# Designing a minibinder against a bacterial YHS domain-containing protein

The target is a bacterial YHS domain-containing protein.

Target sequence: MPEKSAEVVVLGNGSDPVNGAKLEGTPLLLEHKQWRIGFASEETRKRFEKNPMRYYAKLSLEPTADGRLLKVDGQAYEKALAADCPIMGGEIDPEGEVFILHRGFKIYFCCWSGCADEFLANAAKHYAHYGLIEREGKLVRK

Starting binder: QTLAEILADYLRQAETASLRRLRRIQKRVLRMLHRFERENPDGDYDGDPEIRYKNDLYFNAMRRIKALIEEREREQQ

This is the structural model for those sequences.
Amino acid sequence: MPEKSAEVVVLGNGSDPVNGAKLEGTPLLLEHKQWRIGFASEETRKRFEKNPMRYYAKLSLEPTADGRLLKVDGQAYEKALAADCPIMGGEIDPEGEVFILHRGFKIYFCCWSGCADEFLANAAKHYAHYGLIEREGKLVRK
Amino acid sequence: QTLAEILADYLRQAETASLRRLRRIQKRVLRMLHRFERENPDGDYDGDPEIRYKNDLYFNAMRRIKALIEEREREQQ
């Protein structure tokens, strides 16, 4: 039996993550990391490819430090807010959509221009900034 | 005047600025960055060297301003 590495699984998303359009019929597909993701058009597929991080939460995908994407129930995730972004210092919009899903929390940033990537590279360094701590292997509020 | 020159001017001002002026510079640069993101909503960071270069300029400027703010806050302890 050949080893099953790098196999791609159909994500089965019901909506285009870029523009919200419902996916009916045969969607356009993109293999991205371990997932085959559906899109309504070539334009939205190309837009996703240019900055995928912006769209993971819309797909209920949690990016991890090792570069994989976990399929999660993003609606169960609690907001983790701060007045400003620990990466670049800019103010955070608590009603905005600039966040990633991370270990039970929506982690908010000031912008998409590298904040999430830098956070993931050293996430534990930033937990206290959001009022979070690790306890018994879980991320929780202080 | 190029983006690099504009940001370099802000950084020069920031190096000797009071905490209050640093916060003002931070807000101004952040507004510029938000405009850049609206004009480039897809953020072609891997595929367009010019967009990546400009993003790096903003990222580095914002990080430097933040470091200066933290330094000034420590000096006021």

Every structure here is computed, and every effect on binding is judged from those models rather than measured.

## Helix 3 and the target loop around Met88

The first variant carries serine in place of the binder's Gly43 and tyrosine in place of Lys66; predicted binding is enhanced. In the binder's loop, Ser43 gains a backbone hydrogen bond to target Asn51. On helix 3, Tyr66 covers target Pro86 through Gly89 as lysine did, and a ring may suit this largely nonpolar stretch better. Either replacement could be responsible. Both enter the template, the best design so far, on which each new variant is built.

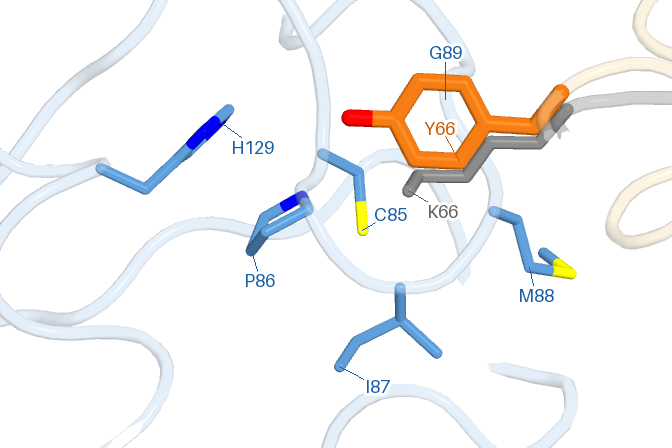
Tyrosine (orange) in place of binder Lys66 (gray), with target residues including Pro86, Ile87, Met88 and Gly89 in blue. Here and below, any dashes link polar atoms that lie close in one sampled model; the text counts only contacts that most of the models share.

With arginine in place of Phe59 and lysine in place of Arg63, predicted affinity turns out far lower. In the template, Phe59 rests against target Ile87, Met88, Gly114 and Glu118, while Arg63 touches Met88 and forms a salt bridge with Glu118. The variant cannot be placed reliably, so its contacts offer no explanation. The template stands.

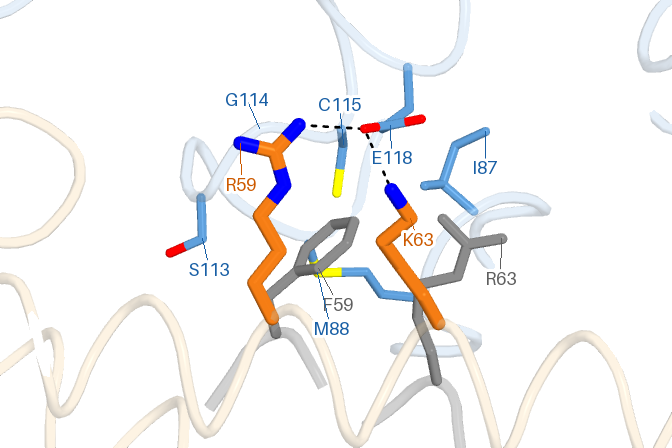
Arginine and lysine in place of binder Phe59 and Arg63, near target Met88 and Glu118.

When you put tyrosine in place of Phe59, isoleucine in place of Met62 and leucine in place of Tyr66, modelled affinity falls steeply. All three original side chains contact target Met88. Reshaping them together may spoil the fit around it, though no dependable complex emerges to confirm this. We keep none of them.

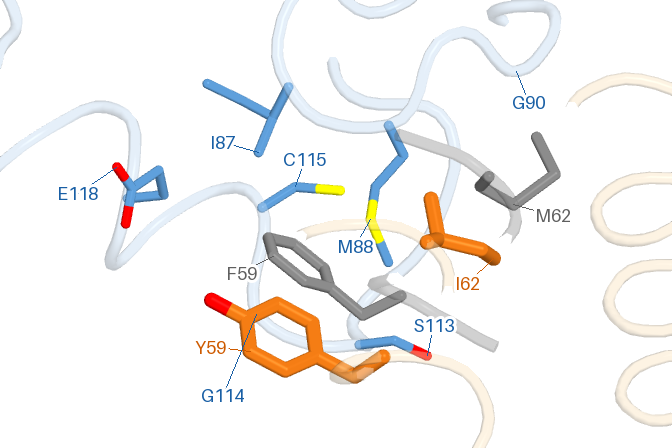
Tyrosine and isoleucine in place of binder Phe59 and Met62, around target Ile87 and Met88.

If we introduce tyrosine in place of Leu33, glycine in place of Asp44 and histidine in place of Tyr66, we see much looser predicted binding. On helix 2, Tyr33 still meets target Cys111 and Ser113. Gly44 lets go of target Lys50, and His66 trades packing against target Pro86 and Ile87 for a hydrogen bond to the Pro86 backbone. Binder Gln26, His34 and Glu37 each lose a hydrogen bond to the target backbone, suggesting that helix 2 is unsettled. The template is unchanged.

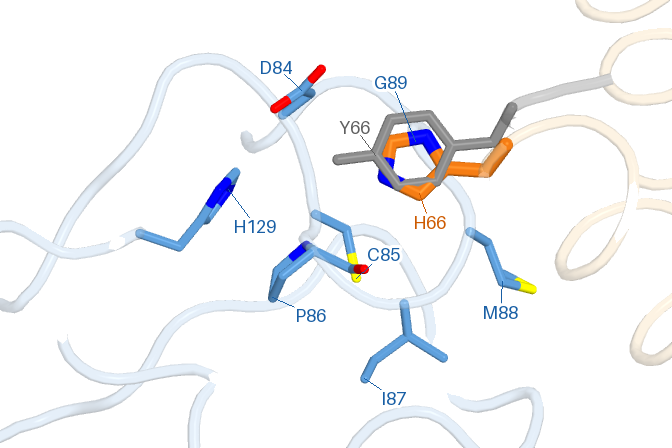
Histidine in place of binder Tyr66, beside target Pro86, Met88 and Gly89.

The next variant has glycine in place of Asp44, asparagine in place of Asp46 and arginine in place of Phe59; computed binding is enhanced. Gly44 only grazes target Lys50, but Asn46 now lies against it. Arg59 keeps phenylalanine's contact with target Met88 while adding a hydrogen bond to the target's Ser113 backbone and a salt bridge to its Glu118. A long chain with a positive tip plausibly suits this border between nonpolar and acidic surface. All three replacements carry forward, although two appeared in losing variants: a group's result need not apply to each member.

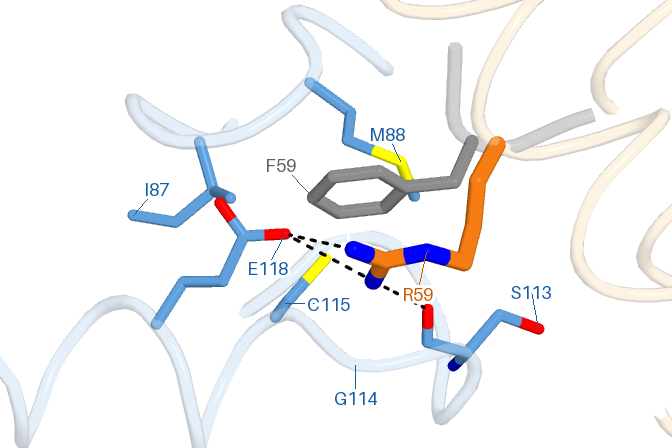
Arginine in place of binder Phe59, among target Met88, Ser113 and Glu118.

## Helix 2 and the target segment from Cys110 to Ser113

Predicted affinity with glutamate in place of Leu33, serine in place of Asp42 and leucine in place of Arg59 turns out much lower. No trustworthy arrangement is found, so we reason from the template, which stays. Glutamate would bring charge to where Leu33 meets target Cys111 and Ser113, serine might lose Asp42's contacts with target Arg47 and Lys50, and leucine cannot form a salt bridge with target Glu118.

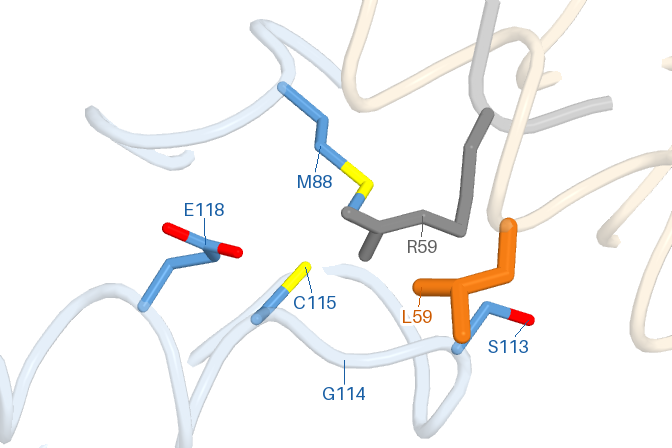
Leucine in place of binder Arg59, near target Met88, Ser113 and Glu118.

When you put isoleucine in place of Leu33 and arginine in place of Tyr66, expected affinity falls sharply. Ile33, branched closer to its backbone, keeps target Cys111 but loses Ser113. Arg66 hydrogen-bonds to the backbone of target Cys85 and Pro86 while giving up Ile87. New hydrogen bonds thus do not guarantee improvement, and the pair is dropped.

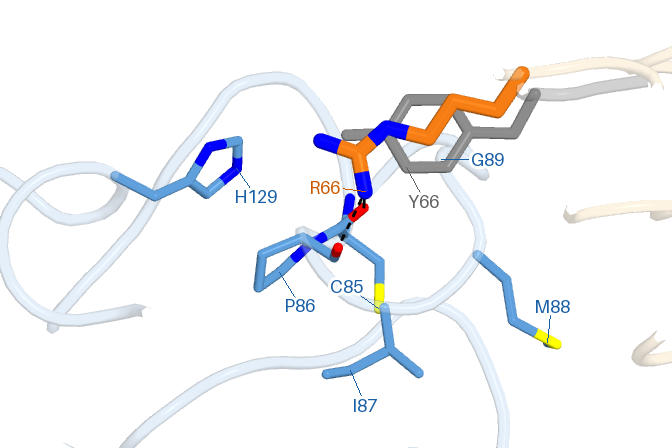
Arginine in place of binder Tyr66, alongside target Cys85 through Gly89.

If we introduce glutamate in place of Gln26, leucine in place of Lys27 and glutamine in place of Glu37, the prediction is far looser binding. In the template, Gln26 bonds to the backbone of target Gly89, and Lys27 only brushes target Glu91. Glu37 hydrogen-bonds to the backbone of target Trp112 and Ser113 and to the serine side chain. A carboxylate may accept these bonds better than an amide, but the variant's placement is too uncertain to tell. We retain the template.

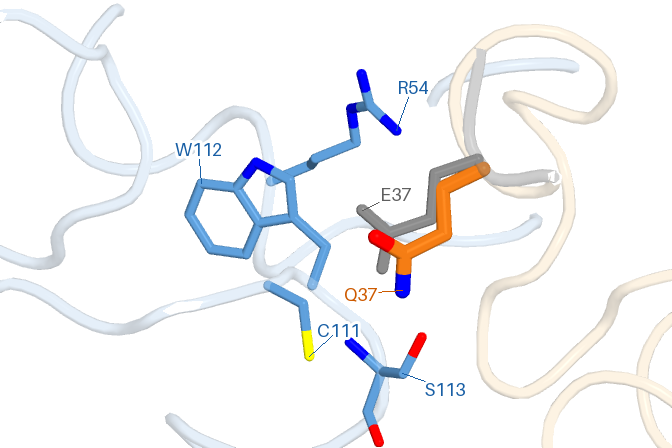
Glutamine in place of binder Glu37, overlaid on the template's pose near target Trp112 and Ser113.

Another variant puts phenylalanine in place of each of Leu30, Asp48 and Tyr66; predicted binding is diminished. Phe30 keeps leucine's contacts with target Gly90, Glu91 and Cys110, and Phe66 keeps those of tyrosine. Phe48 touches target Lys50 but cannot make aspartate's salt bridge. That loss may contribute, as may the vanished hydrogen bond from binder His34 to the backbone of target Cys110. None is carried forward.

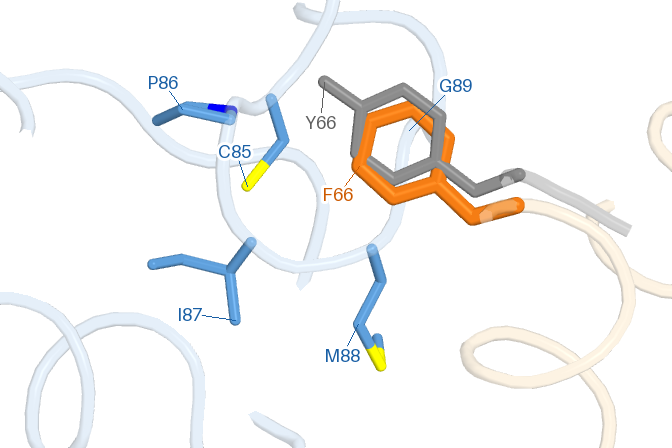
Phenylalanine in place of binder Tyr66, next to target Ile87, Met88 and Gly89.

## Helix 3 and the surface near target Ser113 and Glu118

With methionine in place of Asn55 and lysine in place of Arg63, computed affinity turns out higher. Met55 lies against target Ser113 without asparagine's hydrogen bond. Lys63 preserves the salt bridge to target Glu118 and adds contact with Met88, while binder Tyr66 regains target Pro86. Improved packing may explain the gain, and both join the template. Notice that it now holds Arg59 and Lys63, a pair that fared badly in an earlier background.

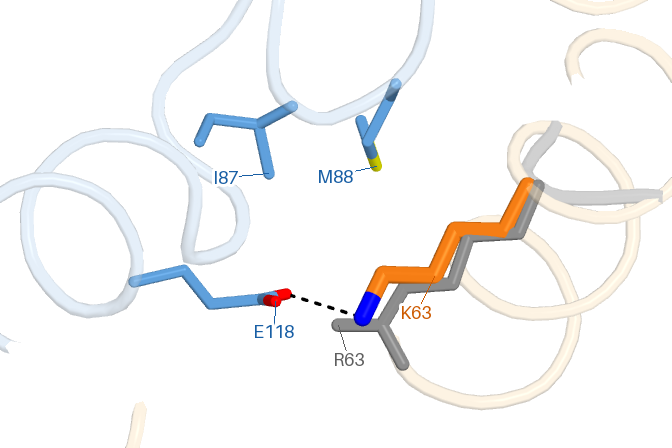
Lysine in place of binder Arg63, with target Ile87, Met88 and Glu118.

When you put alanine in place of Glu37 and glycine in place of Lys63, predicted affinity falls a long way. The model settles on no credible complex. Alanine cannot reproduce glutamate's hydrogen bonds to target Trp112 and Ser113, and glycine cannot reach target Met88 or Glu118, so both helices probably lose an attachment. The template stays.

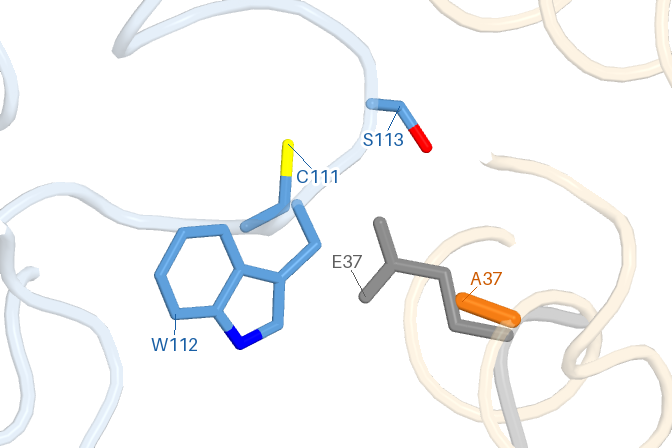
Alanine in place of binder Glu37, superimposed on the template's pose beside target Cys111, Trp112 and Ser113.

If we introduce alanine in place of Gly47 and glutamine in place of Glu70, we see tighter modelled binding. Loop position 47 only skims target Lys50 before and after, and helix position 70 makes no lasting contact. Binder Asp48, however, recovers its salt bridge to target Lys50, perhaps because the loop is less flexible. Both replacements are adopted.

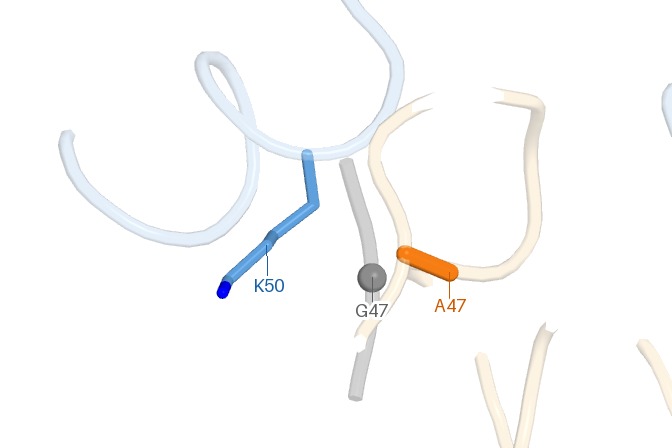
Alanine in place of binder Gly47, near target Lys50.

Now take glutamate in place of Arg59 and phenylalanine in place of Lys63; predicted binding is greatly diminished. Glu59 hydrogen-bonds to target Ser113, and Phe63 leans on target Ile87 and Met88, but neither pairs with target Glu118. Removing positive charge beside that acid is a likely cause. Binder Glu37 also loses part of its hold on target Trp112 and Ser113. We discard the variant.

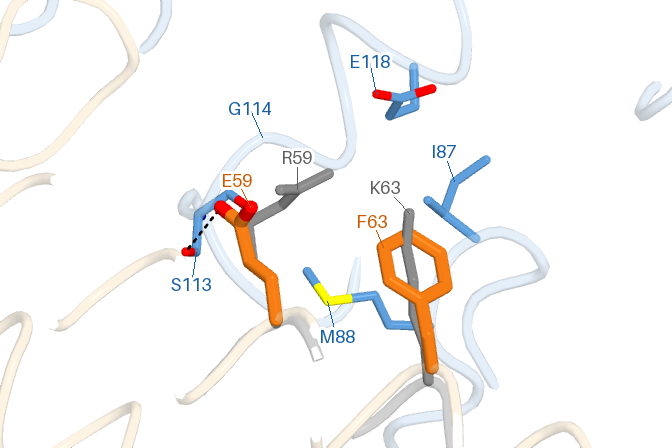
Glutamate and phenylalanine in place of binder Arg59 and Lys63, near target Met88, Ser113 and Glu118.

Expected affinity with glutamine in place of Glu71 and lysine in place of Glu73 turns out essentially unchanged. Neither helix 3 position engages the target in either form, which probably explains why the shift in charge matters so little. The template remains as it is.

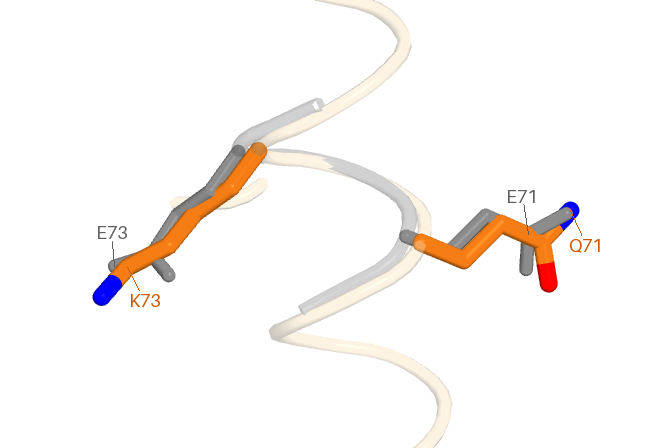
Glutamine and lysine in place of binder Glu71 and Glu73, with no target residue near enough to draw.

## The binder loop and its flanking helices

When you put tryptophan in place of Phe36, proline in place of Tyr45 and glutamine in place of Lys54, predicted affinity rises. Trp36 on helix 2 just reaches target Ser113, and position 54 on helix 3 stays out of contact. Pro45 sits against target Asn51, whereas tyrosine met target Gly114 and Asp117. Binder Ser43 loses its bond to target Asn51. The contacts do not explain the gain, though proline may stiffen the loop. All three enter the template.

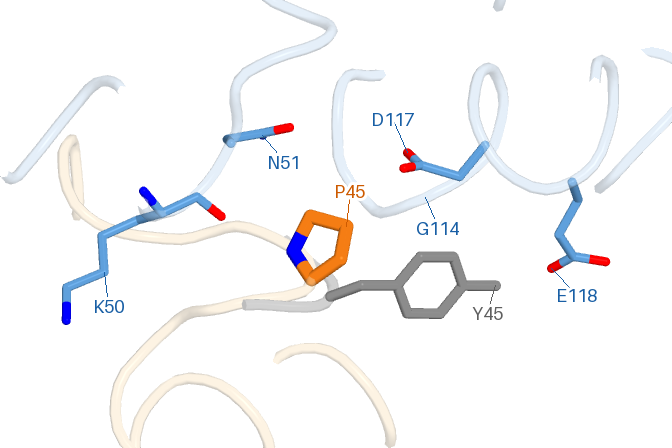
Proline in place of binder Tyr45, with target Asn51, Gly114 and Asp117.

If we introduce alanine in place of Leu30, isoleucine in place of Leu33 and leucine in place of Asn46, we see much looser computed binding. Ala30 loses leucine's packing against target Gly90, Glu91 and Cys110, probably leaving a gap, while Ile33 still touches target Cys111. Leu46 keeps the backbone hydrogen bond with target Lys50 and meets Pro52, but lacks asparagine's bond to the backbone of target Glu49. We keep the template.

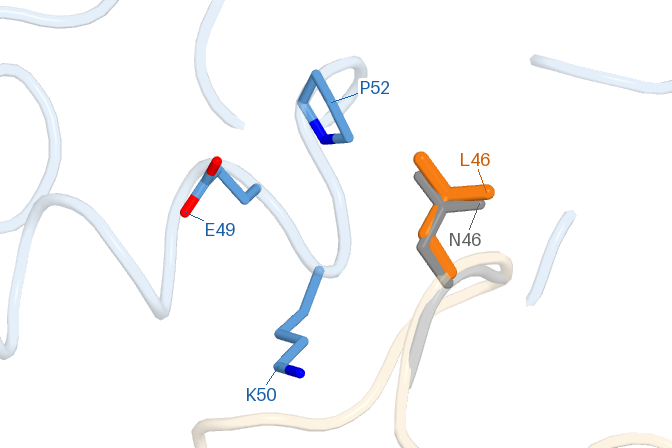
Leucine in place of binder Asn46, beside target Glu49, Lys50 and Pro52.

Consider glutamate in place of both Asp42 and Lys63; modelled binding is diminished. Position 42 remains at the fringe of target Arg47 and Lys50. Glu63 loses contact with target Met88 and sets a negative charge near target Glu118, where lysine made a salt bridge. Repulsion there seems the likelier cause, and neither replacement is kept.

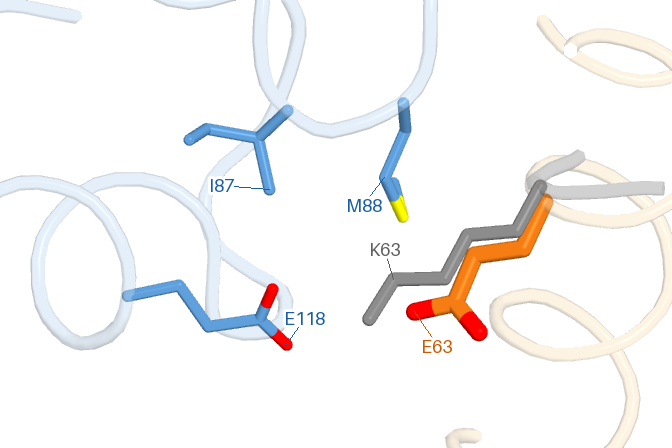
Glutamate in place of binder Lys63, near target Ile87, Met88 and Glu118.

With lysine in place of Pro45, glycine in place of Ala47 and lysine in place of Tyr66, predicted affinity turns out lower. Lys45 leaves target Asn51 for a salt bridge with target Asp117, and Lys66 exchanges packing against target Pro86 for a hydrogen bond to its backbone. A floppier loop or the missing ring may outweigh these new polar contacts. The template stands.

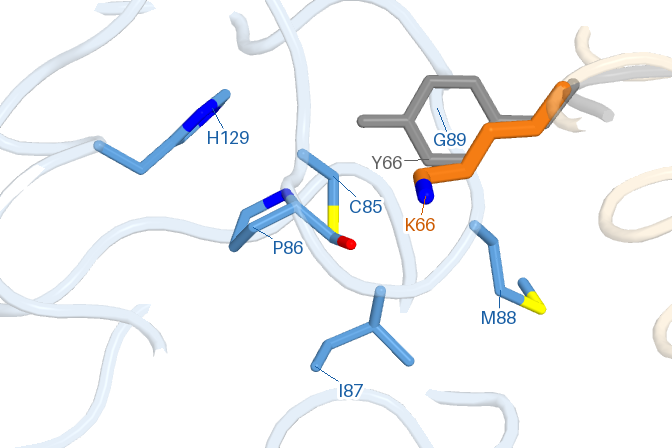
Lysine in place of binder Tyr66, alongside target Pro86 through Gly89.

## The interface as a whole

The best design is the template that took in Trp36, Pro45 and Gln54. It also carries Ser43, Gly44, Asn46, Ala47, Met55, Arg59, Lys63, Tyr66 and Gln70. Its interface is modelled with confidence, and its predicted binding is far better than the starting binder's.

Final binder: QTLAEILADYLRQAETASLRRLRRIQKRVLRMLHRWERENPDSGPNADPEIRYQMDLYRNAMKRIYALIQEREREQQ

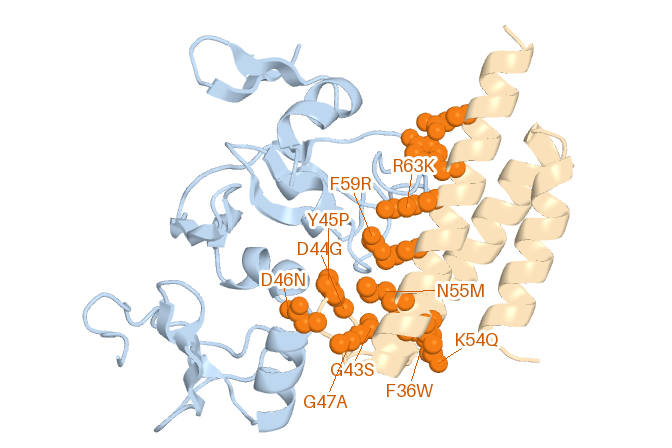
The final complex, with the target pale blue, the binder pale orange and side chains that differ from the start as orange spheres.

Because replacements always come in groups here, preferences at single positions are inferences. On binder helix 3, the predictions favor surrounding target Met88 with Arg59, Met62, Lys63 and Tyr66. The long positive side chains at 59 and 63 also pair with target Glu118, while the ring at 66 covers target Pro86 through Gly89 and Met55 rests on target Ser113.

On helix 2, they favor leucines at 30 and 33 against target Cys110 and Cys111, with binder Gln26, His34 and Glu37 hydrogen-bonding to the target backbone. In the binder loop, they favor Asn46 and a negative Asp48 beside target Lys50, perhaps braced by binder Pro45 and Ala47.

The predictions argue against acidic residues facing target Glu118, against shrinking or reshaping the helix 2 leucines, and against giving up binder Glu37 or Tyr66, even when a substitute offers a new hydrogen bond.